The target is a PRC-barrel domain-containing protein from Caldivirga.

Target sequence: MKVEFKSEEWGRVIVVNGIEVGRIVDNVISLDIYSPQYPASGERIELGWAGSLVYSRVNMGNHVVEMIGHEHDGLRELISVRVILNGEVNDDELSLIVLNVMRQYMDKELLEMIEQHS

Starting minibinder: MSKEVLEKIYKVAEKILNEKNLKLLKKIVNPTTPAQTAKIILQLLKIEAPQYKDEIDSIIKEL

Predicted starting complex, target first:
Amino acid sequence: MKVEFKSEEWGRVIVVNGIEVGRIVDNVISLDIYSPQYPASGERIELGWAGSLVYSRVNMGNHVVEMIGHEHDGLRELISVRVILNGEVNDDELSLIVLNVMRQYMDKELLEMIEQHS
Amino acid sequence: MSKEVLEKIYKVAEKILNEKNLKLLKKIVNPTTPAQTAKIILQLLKIEAPQYKDEIDSIIKEL
Repeated sequence: MKVEFKSEEWGRVIVVNGIEVGRIVDNVISLDIYSPQYPASGERIELGWAGSLVYSRVNMGNHVVEMIGHEHDGLRELISVRVILNGEVNDDELSLIVLNVMRQYMDKELLEMIEQHS
Repeated sequence: MSKEVLEKIYKVAEKILNEKNLKLLKKIVNPTTPAQTAKIILQLLKIEAPQYKDEIDSIIKEL
């Protein structure tokens, strides 16, 4: 997959195989990852009728992957995936981080569609 | 997210959540949280505590 970064005043847009998949602002990568089957174990906030928020953090080298999910009526959805970068990261490293997170957390059918796009 | 908006989120969340859940919310919602994520979380809080609808809607408009 080909990863490109488009500069904007506020940060950068992340483009994979011509598809916008997220953005970088300061030291934070935010990815537009949707997964209808979020397999979260993590800290939970029970919200009664609104279901639950599920918060997970995992280390990825020196960086942190932060995931926020929502569970309601047994349906689990991933609503936020961010990578909190630690230290200086060049574009080659950024590309590897983006692809690794997409492969780990993105819905497999959507990932295959992006891989076939170009 | 501005410090002022963030403090408004914490203040309304304190009225809705117990101490344990508020502490976790503060990990989830912080200065680096995207506005869209914060809006989703506020909408969920509004569903749980509709008596704070007006305060929550006011915060959402600032995001």

All structures and outcomes here come from a prediction model rather than measurement, and may not reflect real binding.

Problem: Is the binder swap Leu17→Tyr predicted to strengthen or weaken binding?

Solution: It is predicted to weaken it, so the starting design remains the baseline. Leu17, in a loop, only grazes the target's Ile45 and Leu47. With tyrosine the model cannot place the binder reliably, perhaps because the larger ring lacks room.

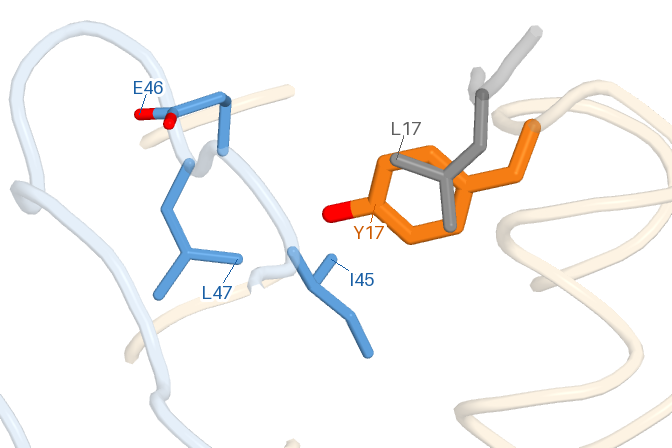
Leu17→Tyr near the target's Ile45, Glu46 and Leu47, with the old side chain gray, the new one orange and target residues blue. In every panel, a dashed line is a polar contact in that particular model; the description keeps to bonds found in a majority of the models.

Problem: Does a design with Lys27→Pro, Asn30→Ser, Ile40→Leu and Glu48→Leu gain or lose affinity?

Solution: It loses predicted affinity and is dropped. No dependable complex emerges, so the cause is uncertain. Proline could distort helix 2 and cannot make Lys27's salt bridge to the target's Glu43, while leucine cannot reproduce Glu48's hydrogen bond to the target's Trp49 backbone.

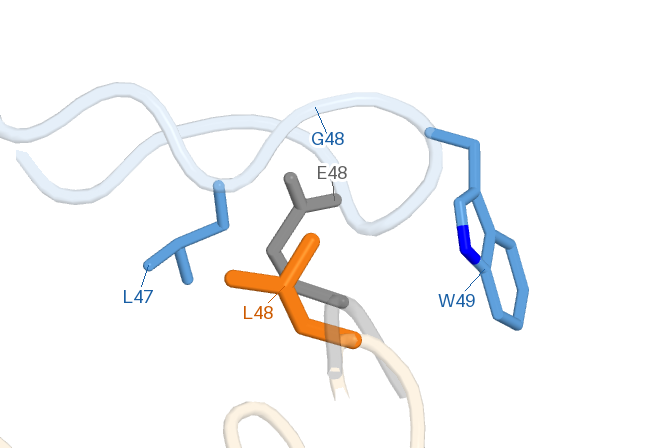
Glu48→Leu beside the target's Leu47, Gly48 and Trp49.

Problem: Could Ile40→Leu alone boost binding?

Solution: No, predicted binding stays about level, and the baseline stands. Either hydrophobic side chain rests on the target's Ile79 from helix 3, although the binder's Glu48 loses its hydrogen bond. This swap by itself therefore seems not to explain the previous result.

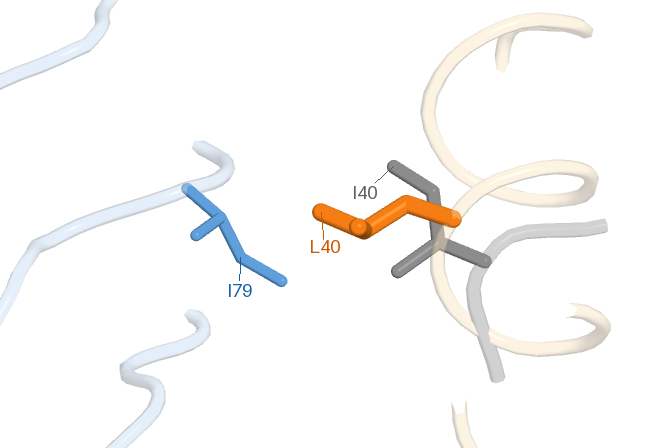
Ile40→Leu against the target's Ile79.

Problem: Will Leu44→Phe strengthen or weaken binding?

Solution: It is expected to weaken it and is not kept. Leu44, in helix 3, nestles among the target's Leu47, Ala50, Leu53 and His70. Phenylalanine leaves the binder's placement uncertain, suggesting that this pocket fits leucine but not a larger, rigid ring.

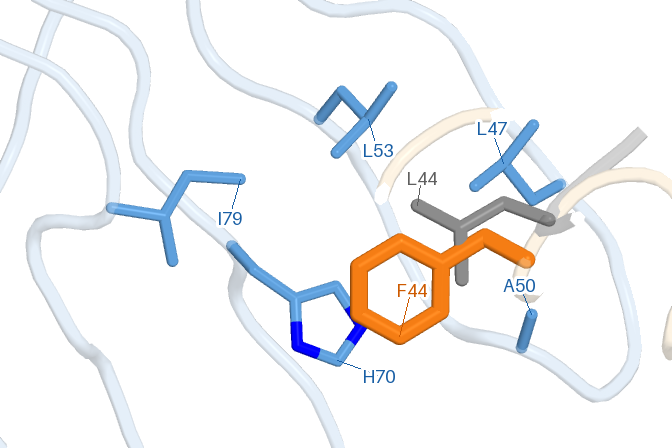
Leu44→Phe among the target's Leu47, Ala50, Leu53, His70 and Ile79.

Problem: How does Glu48→His change affinity relative to the baseline?

Solution: Predicted affinity rises greatly, and this design becomes the baseline. Glu48, in helix 3, leans on the target's Leu47 and hydrogen-bonds to its Trp49 backbone. Histidine still leans on Leu47 but bonds to that residue's own backbone, while the binder's Ile47 leaves Trp49. A largely uncharged ring that can donate a hydrogen bond may suit this hydrophobic edge better than a carboxylate.

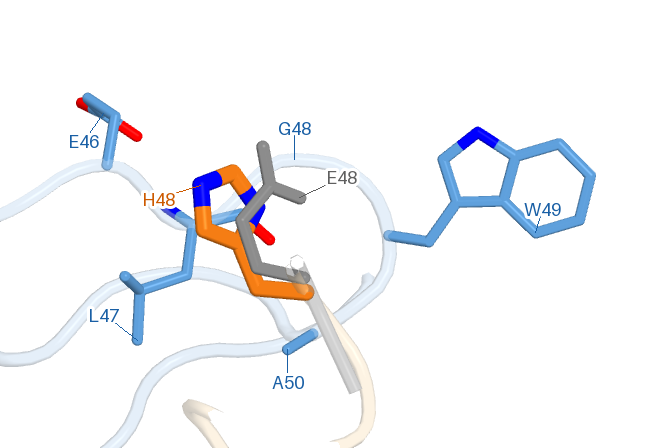
Glu48→His beside the target's residues Glu46 through Ala50.

Problem: Could Leu25→Phe, Pro34→Met, Asp57→Glu and Glu62→Gln together tighten binding?

Solution: Yes, the predicted gain is large, and all four join His48 in the baseline. Loop residue Pro34 only brushes the target's Ser30 and Arg82, whereas the long, flexible methionine lies across Gly22, Arg23 and Ser30. Phe25 keeps leucine's contact with the target's Ile45, and the two helix 4 positions make no lasting contact.

Elsewhere, the binder's Leu45 reaches the target's Leu47, Lys27 leaves the target's Tyr55, and Thr32 loses its hydrogen bond to the target's Arg82. Methionine's reach is a plausible source of the gain, but no swap is tested separately.

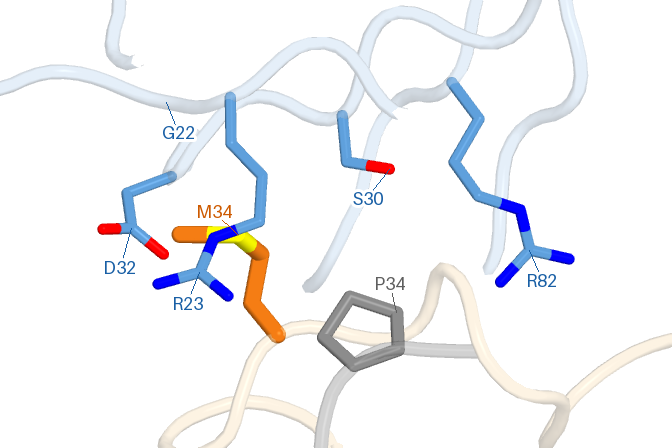
Pro34→Met near the target's Gly22, Arg23, Ser30, Asp32 and Arg82.

Problem: Is binding stronger or weaker with Leu17→Val, Leu24→Glu, Ile41→Thr and His48→Asp?

Solution: It is predicted to be much weaker, so the baseline holds. Leu24, in helix 2, touches the target's Glu43, Arg44, Ile45 and Tyr55, but glutamate retains only Ile45. Thr41 largely gives up isoleucine's contact with the target's Leu53, and Asp48 shifts from Leu47 to Gly48 and Ala50. Val17 does settle against the target's Leu47, but the binder's Asn21 and Phe25 lose Ile45. Trading hydrophobic contacts for polar groups probably hurts overall.

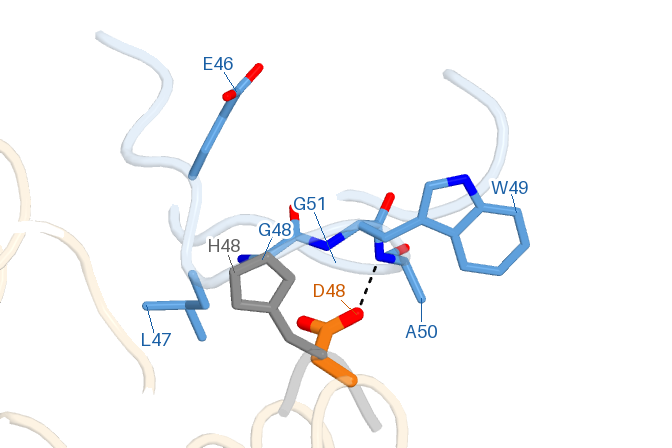
His48→Asp beside the target's residues Glu46 through Gly51.

Problem: Is affinity gained or lost with Lys27→Leu, Met34→Leu, Gln36→Met and Leu45→Gln?

Solution: Much predicted affinity is lost, and the swaps are discarded. Leu34 trades the target's Gly22 for Leu31 and Asp32, and polar Gln45 hardly reaches the target's Leu47. Position 27 keeps its backbone hydrogen bond to the target's Arg82, and position 36 still only skims Asp32. These modest shifts do not clearly explain so large a drop.

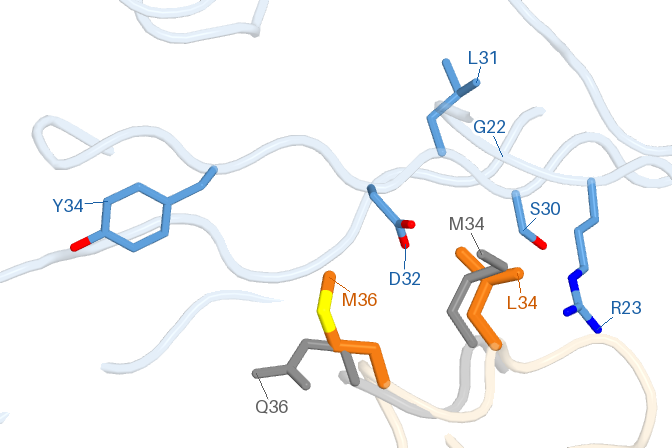
Met34→Leu and Gln36→Met near the target's Gly22, Arg23, Ser30, Leu31 and Asp32.

Problem: Could Thr37→Val improve the binder's grip?

Solution: No, modelled binding is about the same, and threonine stays. Valine, similar in shape but nonpolar, keeps this helix 3 position against the target's Ser80 and adds Ile79. Other contacts come and go, and the threonine hydroxyl appears dispensable.

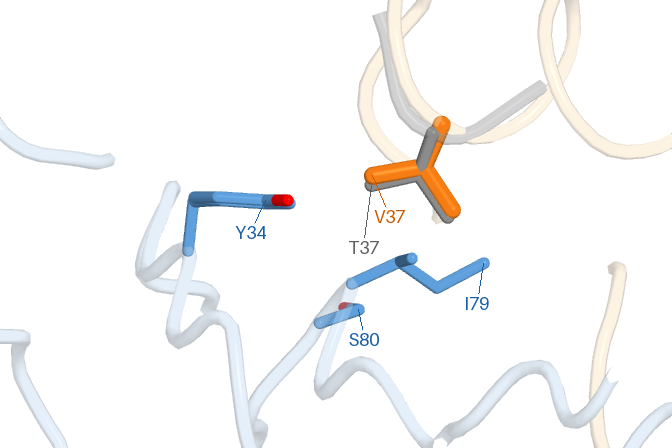
Thr37→Val near the target's Tyr34, Ile79 and Ser80.

Problem: Should Leu45→Tyr strengthen or weaken binding?

Solution: The prediction is weaker binding, so leucine stays. Both side chains meet the target's Leu47, but with tyrosine the binder's Leu44 loses the target's Leu53, even as Lys27 regains Tyr55. The bulkier ring may nudge helix 3 out of its seat.

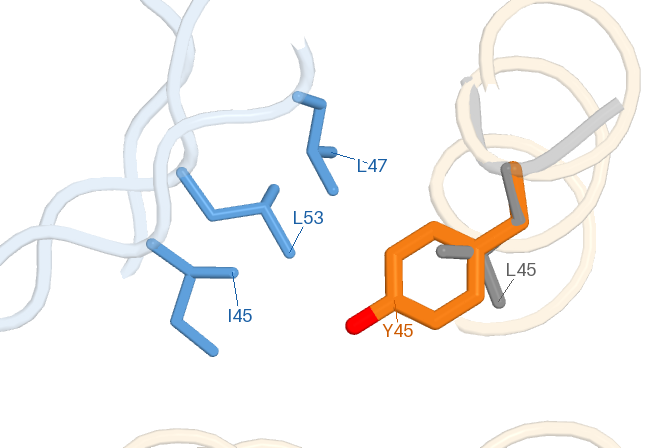
Leu45→Tyr near the target's Ile45, Leu47 and Leu53.

Problem: Does affinity rise or fall with Asn21→Ser, Leu24→Tyr, Asn30→Asp and Thr37→Leu?

Solution: Predicted affinity falls sharply, and the baseline is unchanged. Tyr24 hydrogen-bonds to the target's Glu43 but loses Arg44, Asp30 forms a salt bridge with Arg82, Leu37 adds Ile79, and Ser21 stays on Ile45. However, the binder's Phe25 and Leu45 lose their hydrophobic partners, and its Thr32 loses a backbone bond to the target's Ser30. The new contacts apparently cannot make up for the disturbed fit.

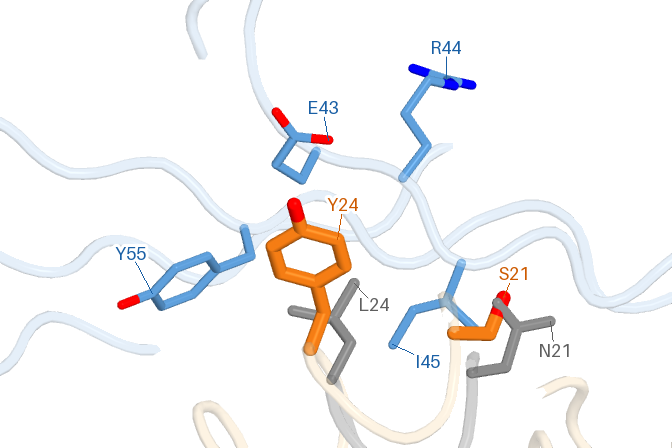
Leu24→Tyr and Asn21→Ser near the target's Glu43, Arg44, Ile45 and Tyr55.

Problem: Could Asn21→Arg, Lys27→Val, Thr33→Ile and Leu45→Gly boost binding?

Solution: No, they are expected to reduce it greatly and are dropped. The model finds no trustworthy arrangement, so any explanation is tentative. Isoleucine lacks the hydroxyl with which Thr33 can bond to the target's Arg82, and glycine has no side chain to offer the target's Leu47 and may loosen helix 3.

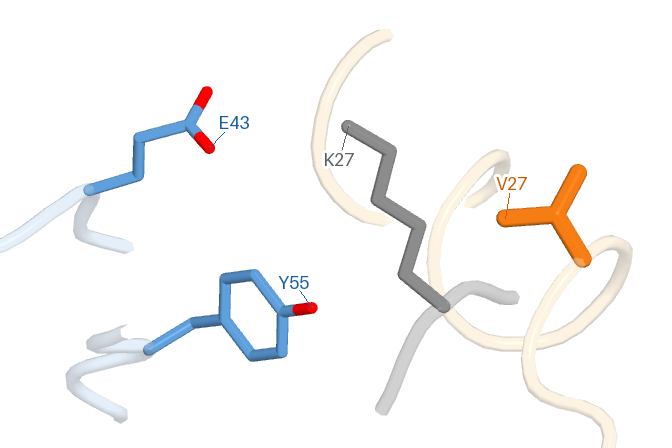
Lys27→Val, overlaid on the baseline's pose, near the target's Glu43 and Tyr55.

Problem: Does Leu24→Gln make binding stronger or weaker?

Solution: Much weaker, by prediction, so Leu24 stays. Glutamine gains a hydrogen bond to the target's Glu43 but loses Arg44 and Tyr55. The binder's Phe25 and Leu45 also slip off the target's Ile45 and Leu47, respectively. Both earlier designs that replace Leu24 likewise lose the Phe25 contact, suggesting that leucine's compact, nonpolar shape seats helix 2.

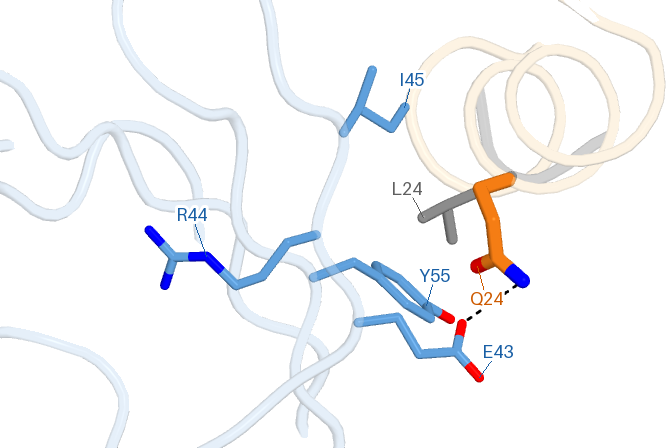
Leu24→Gln among the target's Glu43, Arg44, Ile45 and Tyr55.

Problem: Do Asn21→Tyr, Lys27→Arg, Met34→Asp and His48→Gln add or cost affinity?

Solution: They cost predicted affinity, and none is kept. Tyr21 gains a hydrogen bond to the target's Glu46 backbone, and Gln48 bonds to the backbone of Gly48 instead of Leu47. Arg27 pairs with the target's Glu43 but approaches the like-charged Arg57, while short Asp34 gives up most of methionine's contacts. Repulsion and lost contact could both contribute.

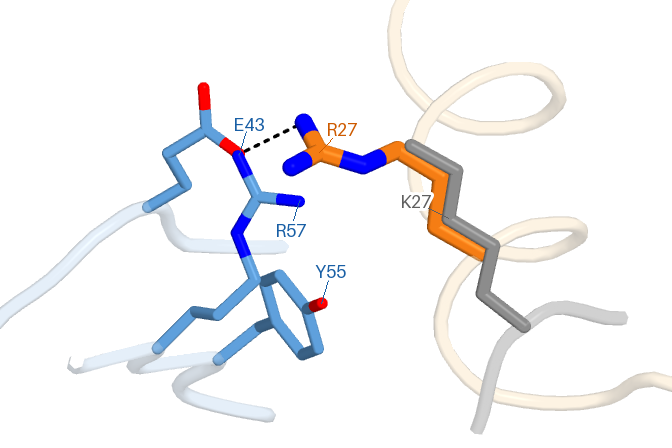
Lys27→Arg near the target's Glu43, Tyr55 and Arg57.

Problem: Could Asn30→Phe enhance binding?

Solution: No, modelled binding declines, and asparagine stays. This loop position goes from grazing the target's Arg82 to lying against both Val28 and Arg82. The binder's Leu45 loses the target's Leu47, but that also happens with Thr37→Val at no evident cost, so the contacts leave the decline unexplained.

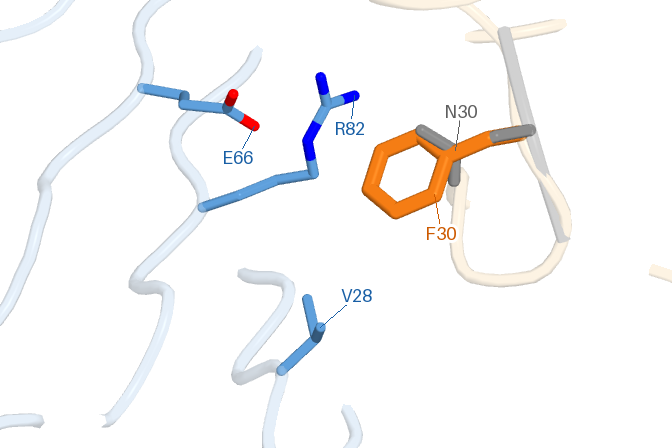
Asn30→Phe near the target's Val28, Glu66 and Arg82.

Problem: Will Phe25→Met, Lys27→Arg, Ile40→Val and Ile47→Pro strengthen or weaken binding?

Solution: They are predicted to weaken it, and the baseline stands. Met25 and Val40 keep their contacts with the target's Ile45 and Ile79, respectively. Arg27 engages the target's Glu43 and Tyr55 but again sits near Arg57. Pro47 loosens isoleucine's contact with the target's Ala50, which the binder's Leu44 also loses. Proline may distort helix 3, though its effect is not isolated.

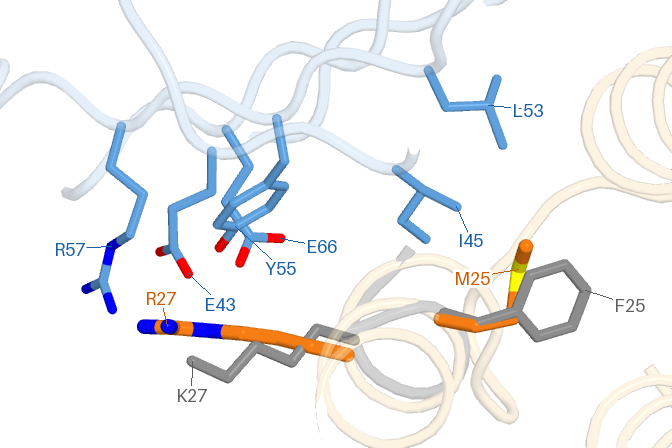
Lys27→Arg and Phe25→Met near the target's Glu43, Ile45, Tyr55 and Arg57.

The best design carries Leu25→Phe, Pro34→Met, Glu48→His, Asp57→Glu and Glu62→Gln. It has a confidently modelled interface and is predicted to bind far better than the starting design.

Final sequence: MSKEVLEKIYKVAEKILNEKNLKLFKKIVNPTTMAQTAKIILQLLKIHAPQYKDEIESIIKQL

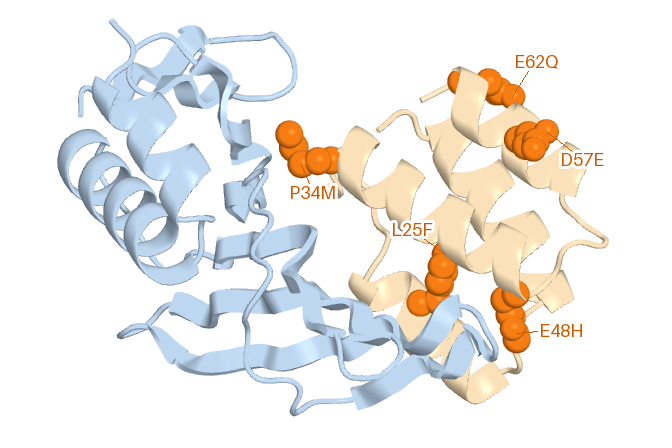
The whole final complex, with the target pale blue, the binder pale orange and side chains that differ from the start as orange spheres.

The predictions favor closely fitted hydrophobic side chains against this target's strands. In helix 2, they favor Leu24 against the target's Ile45 and Tyr55, supported by the binder's Phe25 and Ile28. In helix 3, they favor Leu44 among the target's Ala50, Leu53 and His70, Leu45 on its Leu47, and His48 bonding to that leucine's backbone. Position 40 accepts isoleucine or leucine, and position 37 threonine or valine.

The binder's loop contributes hydrogen bonds from Thr32 and Thr33 to the target's Ser30 and Arg82. A long, flexible Met34 also appears useful, though that evidence comes only from combined swaps.

The predictions argue against glutamine at binder position 24 and against aromatic rings at 17, 30, 44 and 45. Less certainly, they disfavor other polar residues at 24, proline within the contacting helices, and arginine near the target's Arg57. An added hydrogen bond or salt bridge is not expected to pay off if it unsettles the hydrophobic fit.